# An antibody Fv against a Bradyrhizobium helix-turn-helix regulator

The starting design is an antibody Fv modelled against the helices and an adjoining loop of a helix-turn-helix transcriptional regulator from Bradyrhizobium. Every structure and outcome here is computed, not measured.

Target: MIDGGALDDASVAALADRLGVSSRHLARLFERYVGASPQQVAKTRRVQRAKRLLDETTEPLAQIAYRAGFGSVRQFNAAFRELYGRSPSSIRHRLKVFA

Starting design: VH: QVQLVQSGAEVKKPGASVKVSCKASGYTFTDFFLHWVRQAPGQGLEWVGWIDPDSGATFYAQKFRGRVTMTRDTSISTAYMELSRLRSDDTAVYYCARLAGNDDPDDPGYWGRGTLVTVSS VL: QAVLTQPPSVSGAPGQRVTISCTGSSSNGGVSEYVHWYQQLPGTAPKLLIYGNSNRPSGVPDRFSGSKSGTSASLAITGLQAEDEADYYCQSNDSNSAGGVFGGGTQLTVL

Backbone model:
């Protein structure tokens, strides 16, 4: 139930409802047993999906953000930079230098 | 108080083009996708495409490719949709919309009030 | 190209529960992981009811709820009221492209 598809499809509220707990309680369980909140896990999986699209395609970054499941370009760029320490566009420029 | 203010109704003949505007206020225009959605009289919602106002990147539904162009002017926070070679079945209300994002549980999305485009021979 | 299928109409009596289904084409997982629901009253622009499968924005009554399992999503309305009579649309993206897609819409009649 915690794979990227299930967590991305279900909000924290929906998952909490399925498990019969509050959203706050679910977040505490994730922190205790996983070491990250459910939202952080879902966000990390969306960013990793976007990274695969960056590596495997030549699609414009806005399309990648949309396909990866982000609802805004701003949140995509922020989340990507948080995880990888650099912007999505900078990763593509590095790859092009060796082509 | 996010607002999307659209240009007024248009009446066009078949074969003409129309350009609808959508002025955004109350948020940072370049931070969000802006979508265009149309609705023919008595029909459902039909997605036309989106623009990323920051980069200007666009993506159009297959049905409209070759006839639609979406642009923006970031200096006045305004998006545009131009539809060419109009035919009678393009008669519809055209909405611009900032659709809800998965990453912000308090972002309800926002819709313009629509622009009626009538194509009559 | 992804397709979202909704029943063309549903009906219910005041106080009852109704559900509206939204089923995506299953052949390649063509609908995205995220389904949103909109209410459209006659002559008005659509209004968001549910986003990200199951989240309610502020101001939407808790008698509206959403869920999703695989390629099938559902909007439930409990305690049906006369003002709920409207058209309802699901929306998602095409997971194989960067495009959005709307369901065909469901006309809800309150009897």
């Amino acid at each position: 139930m915690i794979d990227g598809g299930a967590l991305d499809d279900a909000s924290v509220a929906a998952l909490a409802d399925r498990l019969g707990v509050s959203s706050r309680h679910l977040a505490r369980l994730f922190e205790r047993y996983v070491g990250a909140s459910p939202q952080q896990v879902a966000k990390t999986r969306r960013v990793q999906r976007a990274k695969r699209l960056l590596d495997e395609t030549t699609e414009p970054l806005a399309q990648i953000a949309y396909r990866a499941g982000f609802g805004s370009v701003r949140q995509f760029n922020a989340a990507f930079r948080e995880l990888y320490g650099r912007s999505p566009s900078s990763i593509r420029h590095r790859l092009k230098v060796f082509a | 108080q996010v607002q999307l203010v659209q240009s007024g109704a248009e009446v066009k003949k078949p074969g003409a083009s129309v350009k609808v505007s959508c002025k955004a206020s109350g948020y940072t225009f370049t931070d969000f996708f802006l979508h265009w959605v149309r609705q023919a009289p008595g029909q459902g919602l039909e997605w036309v495409g989106w623009i990323d106002p920051d980069s200007g990147a666009t993506f159009y539904a297959q049905k409209f490719r070759g006839r639609v162009t979406m642009t923006r002017d970031t200096s006045i926070s305004t998006a545009y949709m131009e539809l060419s070679r109009l035919r009678s079945d393009d008669t519809a209300v055209y909405y611009c919309a900032r659709l809800a994002g998965n990453d912000d549980p308090d972002d309800p999305g926002y819709w313009g009030r629509g622009t009626l485009v009538t194509v009559s021979s | 190209q992804a397709v979202l299928t909704q029943p063309p109409s549903v009906s219910g009596a005041p106080g009852q529960r109704v559900t509206i289904s939204c089923t995506g084409s299953s052949s390649n997982g063509g609908v995205s992981e995220y389904v949103h629901w909109y209410q459209q009253l006659p002559g008005t622009a659509p209004k968001l009811l549910i986003y990200g499968n199951s989240n309610r924005p502020s101001g939407v009554p808790d008698r509206f709820s959403g869920s999703k399992s695989g390629t099938s999503a559902s909007l439930a309305i409990t305690g049906l009221q006369a003002e709920d009579e409207a058209d309802y649309y699901c929306q998602s993206n095409d997971s194989n492209s960067a495009g959005g897609v709307f369901g065909g819409g469901t006309q809800l009649t309150v009897l």

HC and LC mark the binder's heavy and light chains, each numbered sequentially. HC Phe33, His35 and Trp50 gather around target Tyr66 with LC Asn93, while HC Trp50, HC Phe59 and LC Ala98 meet target Gln63. Salt bridges join HC Asp31 to target Arg74, HC Asp103 to target Arg46, and LC Glu33 to target Arg49.

Each step modifies the reference, the best design so far, and is compared with it.

## Step 1

What do HC W50M and LC S95R do to binding?

Prediction: They impair it, and neither is kept. HC Trp50 lies against target Ala62, Gln63 and Tyr66, while LC Ser95 grazes target Arg67. The variant cannot be placed reliably, but losing the broad ring or bringing two arginines together could be costly.

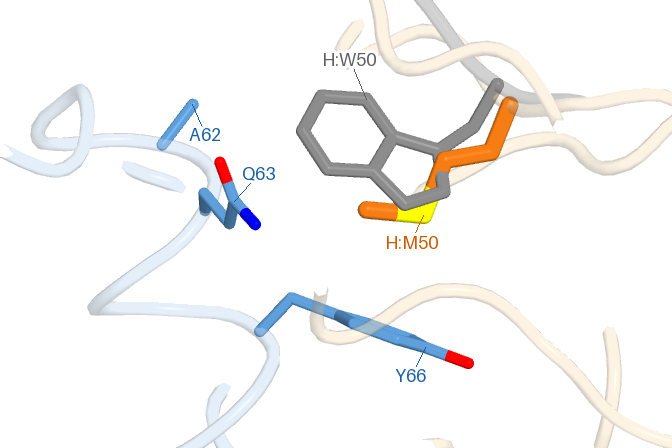
HC W50M beside target Ala62, Gln63 and Tyr66, with the old side chain gray, the new one orange and target residues blue. Only one of the repeated predictions is pictured each time, with dashes for its possible hydrogen bonds; some don't hold up in repeat predictions, and the text doesn't count them.

## Step 2

Do HC F33L and HC D103G favour or disfavour binding?

Prediction: They disfavour it, so the reference stays. HC Phe33 spans target Ala62, Tyr66 and Gly71 through Val73, and HC Asp103 pairs with target Arg46. No dependable pose emerges, perhaps because leucine covers less surface and glycine cannot form the salt bridge.

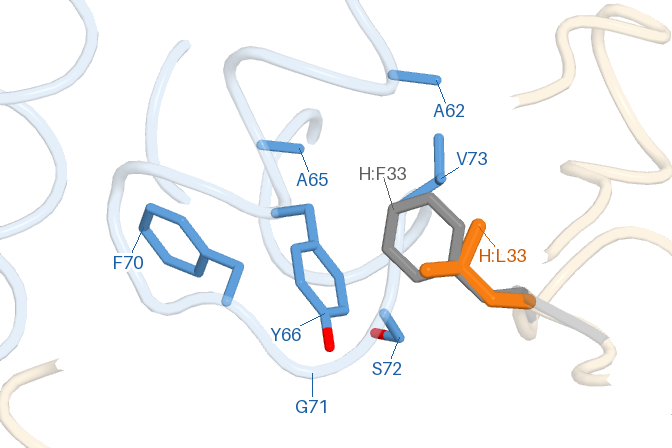
HC F33L overlaid on the reference pose, near target Ala62, Tyr66 and Val73.

## Step 3

Is the variant with HC D52N and LC S95T likely to gain or lose affinity?

Prediction: It is likely to lose affinity and is set aside. HC Asp52 rests on target Ala62, and LC Ser95 skims target Arg67. One substitution removes a charge and the other adds a methyl group, but with the new pose uncertain, contacts do not explain the loss.

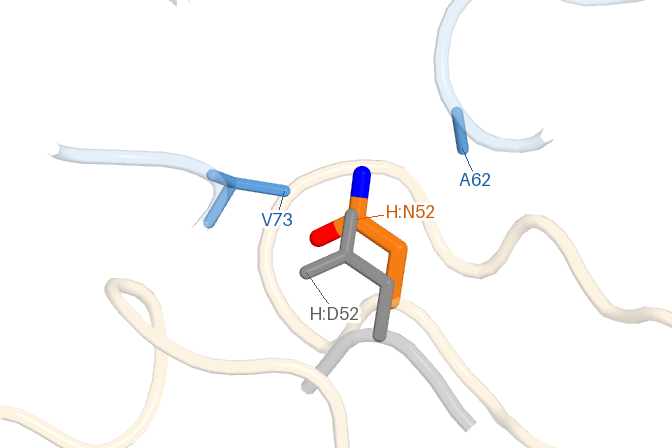
HC D52N beside target Ala62 and Val73.

## Step 4

Does the variant with HC F32L and HC F33H outperform the reference?

Prediction: No, it underperforms and is dropped. Both phenylalanines touch target Ser72, and HC Phe33 also reaches target Tyr66 and Val73. Leucine and the more polar histidine may replace that packing poorly, though their contacts are unresolved.

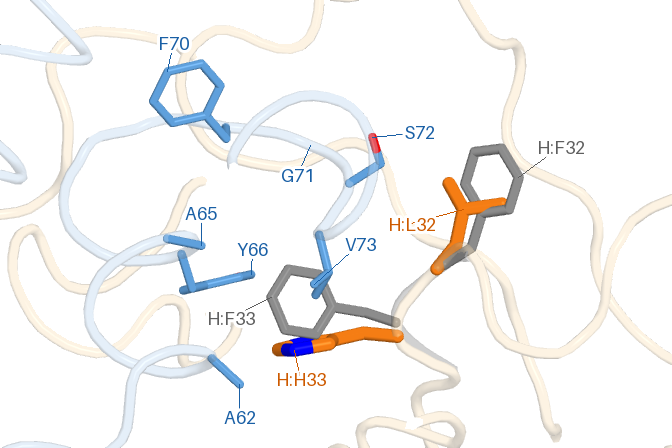
HC F32L and F33H overlaid on the reference pose, near target Tyr66, Ser72 and Val73.

## Step 5

How is binding affected by HC F33V and LC E33K?

Prediction: Negatively, so neither carries forward. Valine lacks the reach of HC Phe33. Lysine could ease the repulsion between LC Glu33 and target Asp8, but forfeits the salt bridge to target Arg49. Without a settled pose, either substitution could be responsible.

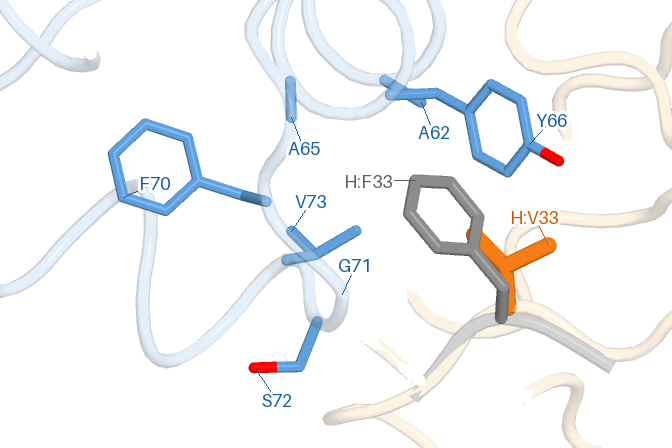
HC F33V overlaid on the reference pose, near target Tyr66, Gly71 and Val73.

## Step 6

What effect do LC N93Y and LC A98I have on binding?

Prediction: They weaken it, and the reference stands. LC Asn93 sits against target Tyr66, and LC Ala98 against target Gln63. The bulkier replacements may crowd this helix, although the model gives no trustworthy placement.

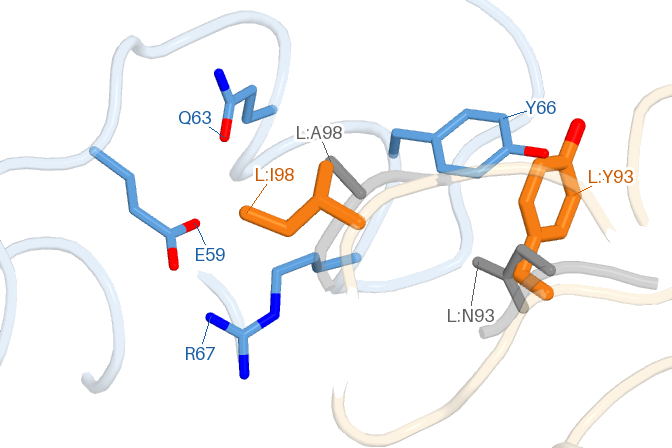
LC N93Y and A98I overlaid on the reference pose, near target Gln63, Tyr66 and Arg67.

## Step 7

Do HC D31N and LC G100D work for or against binding?

Prediction: Against it, so both are discarded. Asparagine removes the charge that pairs HC Asp31 with target Arg74, while aspartate adds one where LC Gly100 brushes target Tyr66. The resulting pose is uncertain, and the two effects cannot be separated.

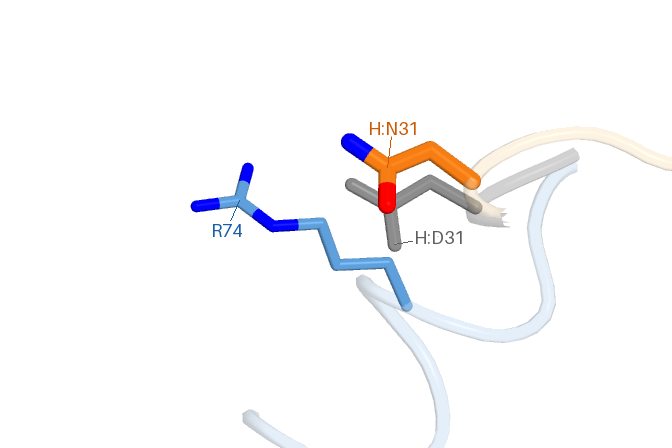
HC D31N overlaid on the reference pose, near target Arg74.

## Step 8

Is LC A98E likely to raise or lower affinity?

Prediction: It probably lowers affinity, so alanine stays. The small LC Ala98 fits against target Gln63. Glutamate yields no reliable pose, which suggests that a longer, charged side chain fits poorly here.

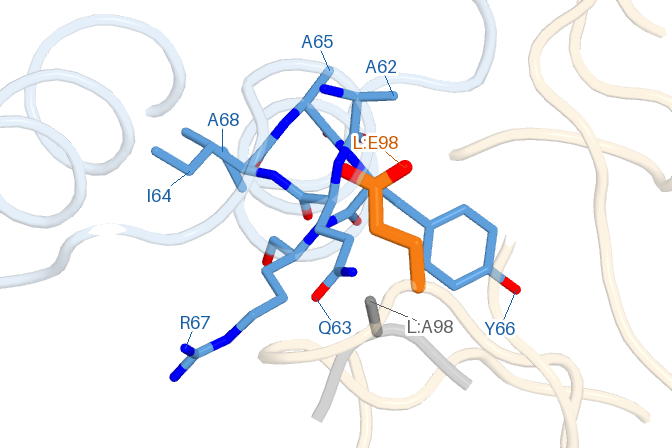
LC A98E overlaid on the reference pose, near target Gln63, Tyr66 and Arg67.

## Step 9

Does the variant with HC F59L and LC S54R bind better than the reference?

Prediction: No, it binds less well and is not retained. HC Phe59 leans on target Gln63, whereas LC Ser54 has no lasting target contact. Losing the ring is a plausible cause, but the new contacts are unknown.

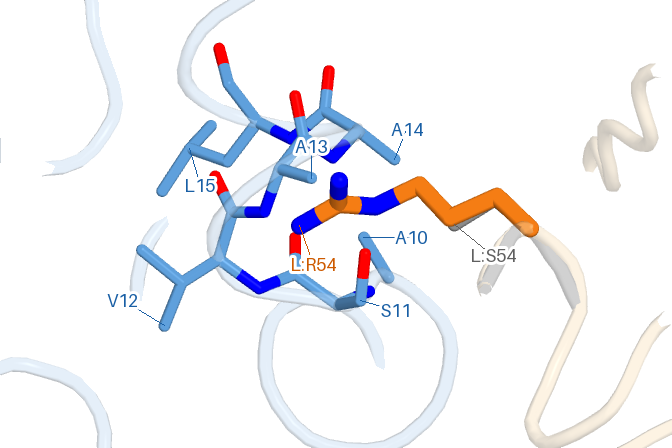
LC S54R overlaid on the reference pose, with target Ala10 through Leu15.

## Step 10

How does binding respond to HC F59L and LC N55S?

Prediction: Negatively, leaving the starting design as the reference. LC Asn55 makes no consistent target contact, and the variant's placement is again unclear. Two losses sharing HC F59L suggest, without proving, that an aromatic face suits target Gln63.

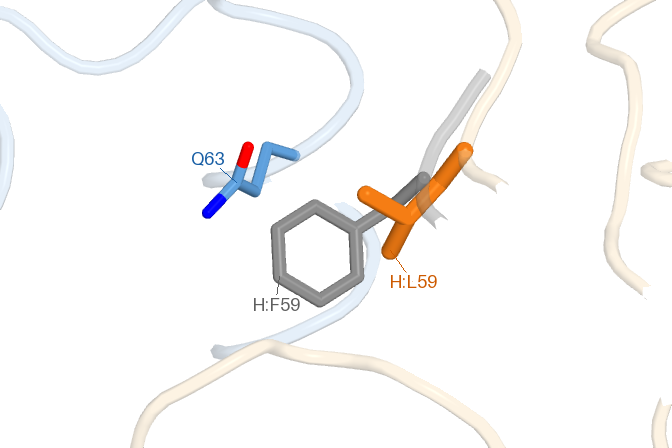
HC F59L beside target Gln63.

## Step 11

What do HC T58H and HC G101I do to binding?

Prediction: They enhance it greatly, and this variant becomes the reference. HC Gly101 only grazes target Gly71, but isoleucine packs against target Tyr66, Gly69 and Phe70. Neighbouring HC Asn102 also gains contact with target Arg46. HC residue 58 skims target Gln63 before and after, so the added hydrophobic packing is the likelier cause, though neither substitution is tested alone.

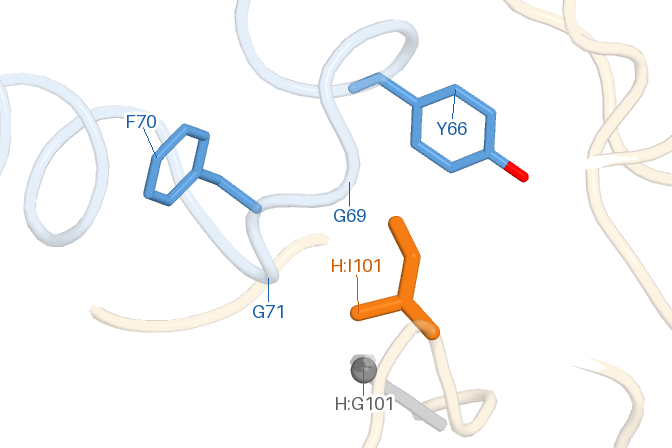
HC G101I beside target Tyr66, Gly69, Phe70 and Gly71.

## Step 12

Does HC D31N favour or disfavour binding on this reference?

Prediction: It does neither to any clear degree, so aspartate stays. The salt bridge to target Arg74 becomes a hydrogen bond, the backbone hydrogen bond to target Ser72 persists, and another forms to target Gln75. These bonds may offset the lost charge.

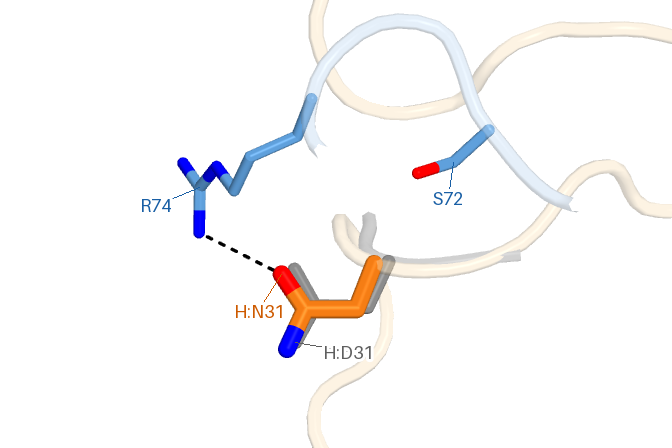
HC D31N beside target Ser72 and Arg74.

## Step 13

Is the variant with HC I101G and LC N93S likely to gain or lose affinity?

Prediction: It is likely to lose a great deal and is dropped. Glycine gives up the packing against target Tyr66, Gly69 and Phe70, while LC Ser93 still touches Tyr66 but lacks asparagine's hydrogen bond. HC Phe33 also loses its backbone bond to target Gly71, and HC Asp54 its salt bridge to target Arg74. Extra packing by HC residues 31 to 33 apparently cannot compensate. This supports a role for HC Ile101, though both substitutions may contribute.

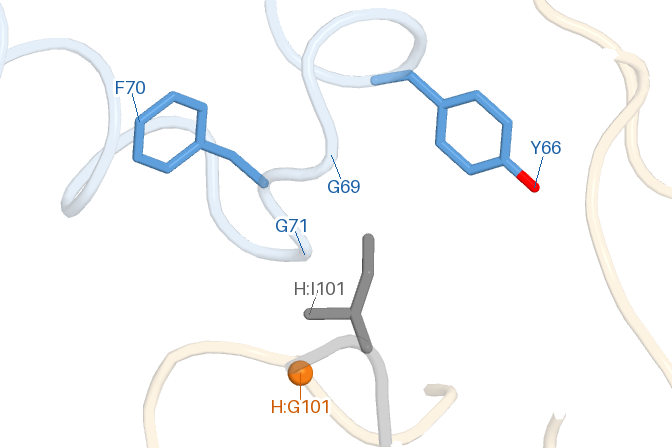
HC I101G beside target Tyr66, Gly69, Phe70 and Gly71.

## Step 14

Does the LC G99R variant outperform the reference at binding?

Prediction: Yes, and it becomes the new reference. Arginine, like glycine, only brushes target Tyr66. Elsewhere, HC Asp31 gains a backbone hydrogen bond to target Gln75, and LC Tyr34 loses a hydrogen bond to target Arg46. These shifts do not clearly explain the gain.

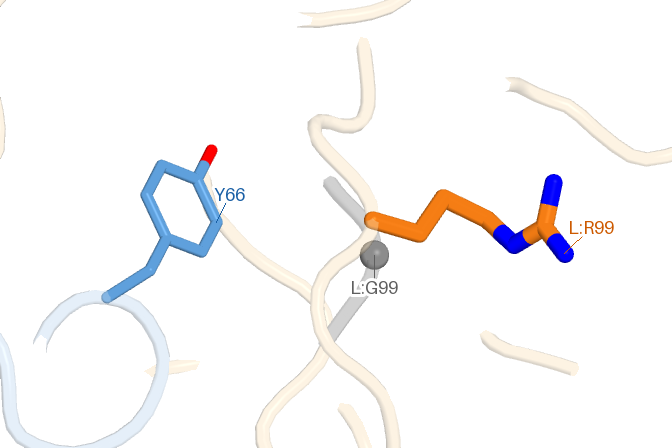
LC G99R beside target Tyr66.

## Step 15

How is binding affected by HC F32H and LC S95T?

Prediction: Positively, and both carry forward. HC residue 32 still skims target Gly71, Ser72 and Gln75, and LC residue 95 keeps its backbone hydrogen bond to target Arg67. HC Asp107 gains a hydrogen bond to target Gln75, while LC Asn93 loses one to target Tyr66. The benefit may be indirect and cannot be assigned to either substitution.

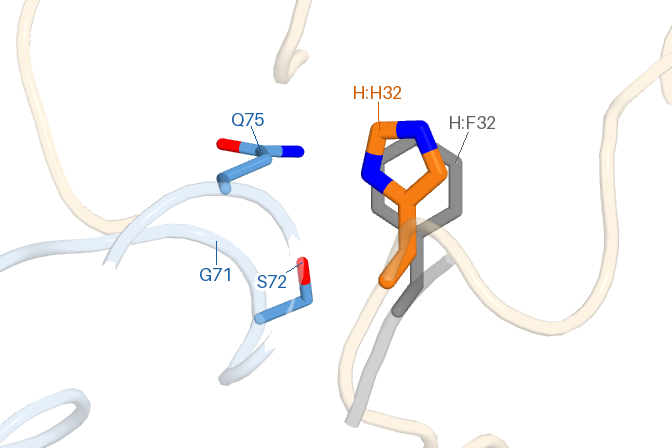
HC F32H beside target Gly71, Ser72 and Gln75.

## Step 16

What does LC A98M do to binding?

Prediction: It impairs binding severely, so alanine remains. Methionine keeps alanine's contact with target Gln63 and extends to Tyr66 and Arg67. LC Asn93 and Gly100 gain hydrogen bonds to target Tyr66, but HC Phe59 loses its contact with target Gln63. As with isoleucine and glutamate here, extra bulk may disturb the surrounding fit.

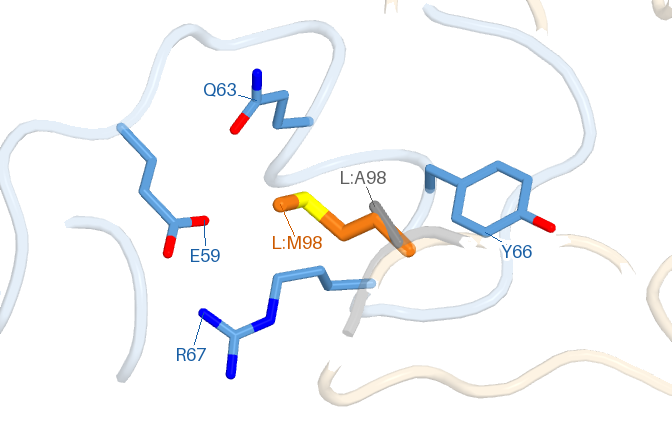
LC A98M near target Gln63, Tyr66 and Arg67, with the reference overlaid on the new pose.

## Step 17

Does HC D104S help or hinder binding?

Prediction: Neither appreciably, and the reference is unchanged. HC Asp104 scarcely reaches target Arg46, and serine makes no lasting contact, so this charge appears dispensable.

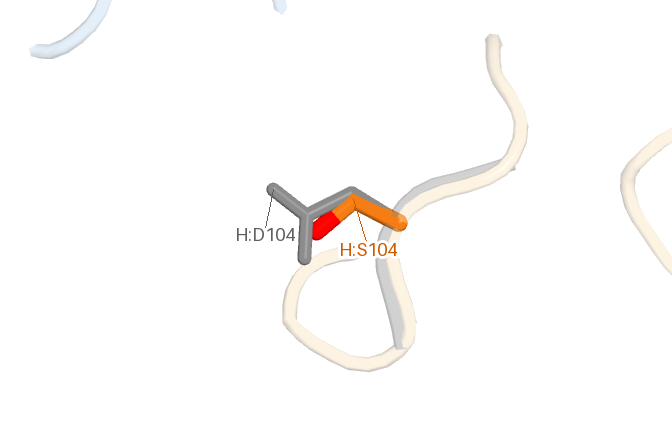
HC D104S with the reference overlaid on the new pose and no target residue close enough to draw.

## What does this target want from a binder?

The best design carries HC F32H, T58H and G101I with LC S95T and G99R. It is predicted to bind far better than the start, with moderate confidence in the modelled interface.

Final design: VH: QVQLVQSGAEVKKPGASVKVSCKASGYTFTDHFLHWVRQAPGQGLEWVGWIDPDSGAHFYAQKFRGRVTMTRDTSISTAYMELSRLRSDDTAVYYCARLAINDDPDDPGYWGRGTLVTVSS VL: QAVLTQPPSVSGAPGQRVTISCTGSSSNGGVSEYVHWYQQLPGTAPKLLIYGNSNRPSGVPDRFSGSKSGTSASLAITGLQAEDEADYYCQSNDTNSARGVFGGGTQLTVL

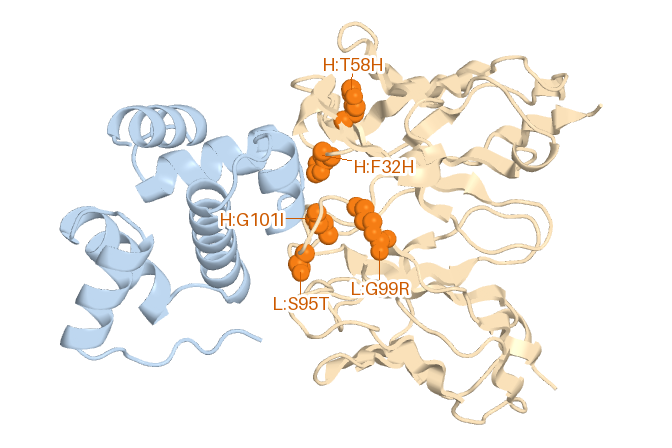
The final complex, with the target pale blue, the binder pale orange and side chains that differ from the start as orange spheres.

The predictions favour hydrophobic and aromatic packing around target Tyr66 and the loop from Gly69 to Ser72. That means isoleucine at HC 101, alongside the rings of HC Phe33, His35 and Trp50, with LC Asn93 also against the tyrosine. At target Gln63, they favour aromatic HC Phe59 and small LC Ala98.

Polar contacts border this patch. HC Asp103 pairs with target Arg46, HC Asp107 bonds to target Gln75, and the LC Thr95 backbone bonds to target Arg67. Facing target Arg74, aspartate or asparagine serves at HC 31 in the improved interface. Arginine is preferred to glycine at LC 99, for unclear reasons.

The predictions argue most directly against enlarging LC Ala98. Paired substitutions also caution against glycine at HC 101 and against trading the rings at HC 33, 50 or 59 for smaller side chains.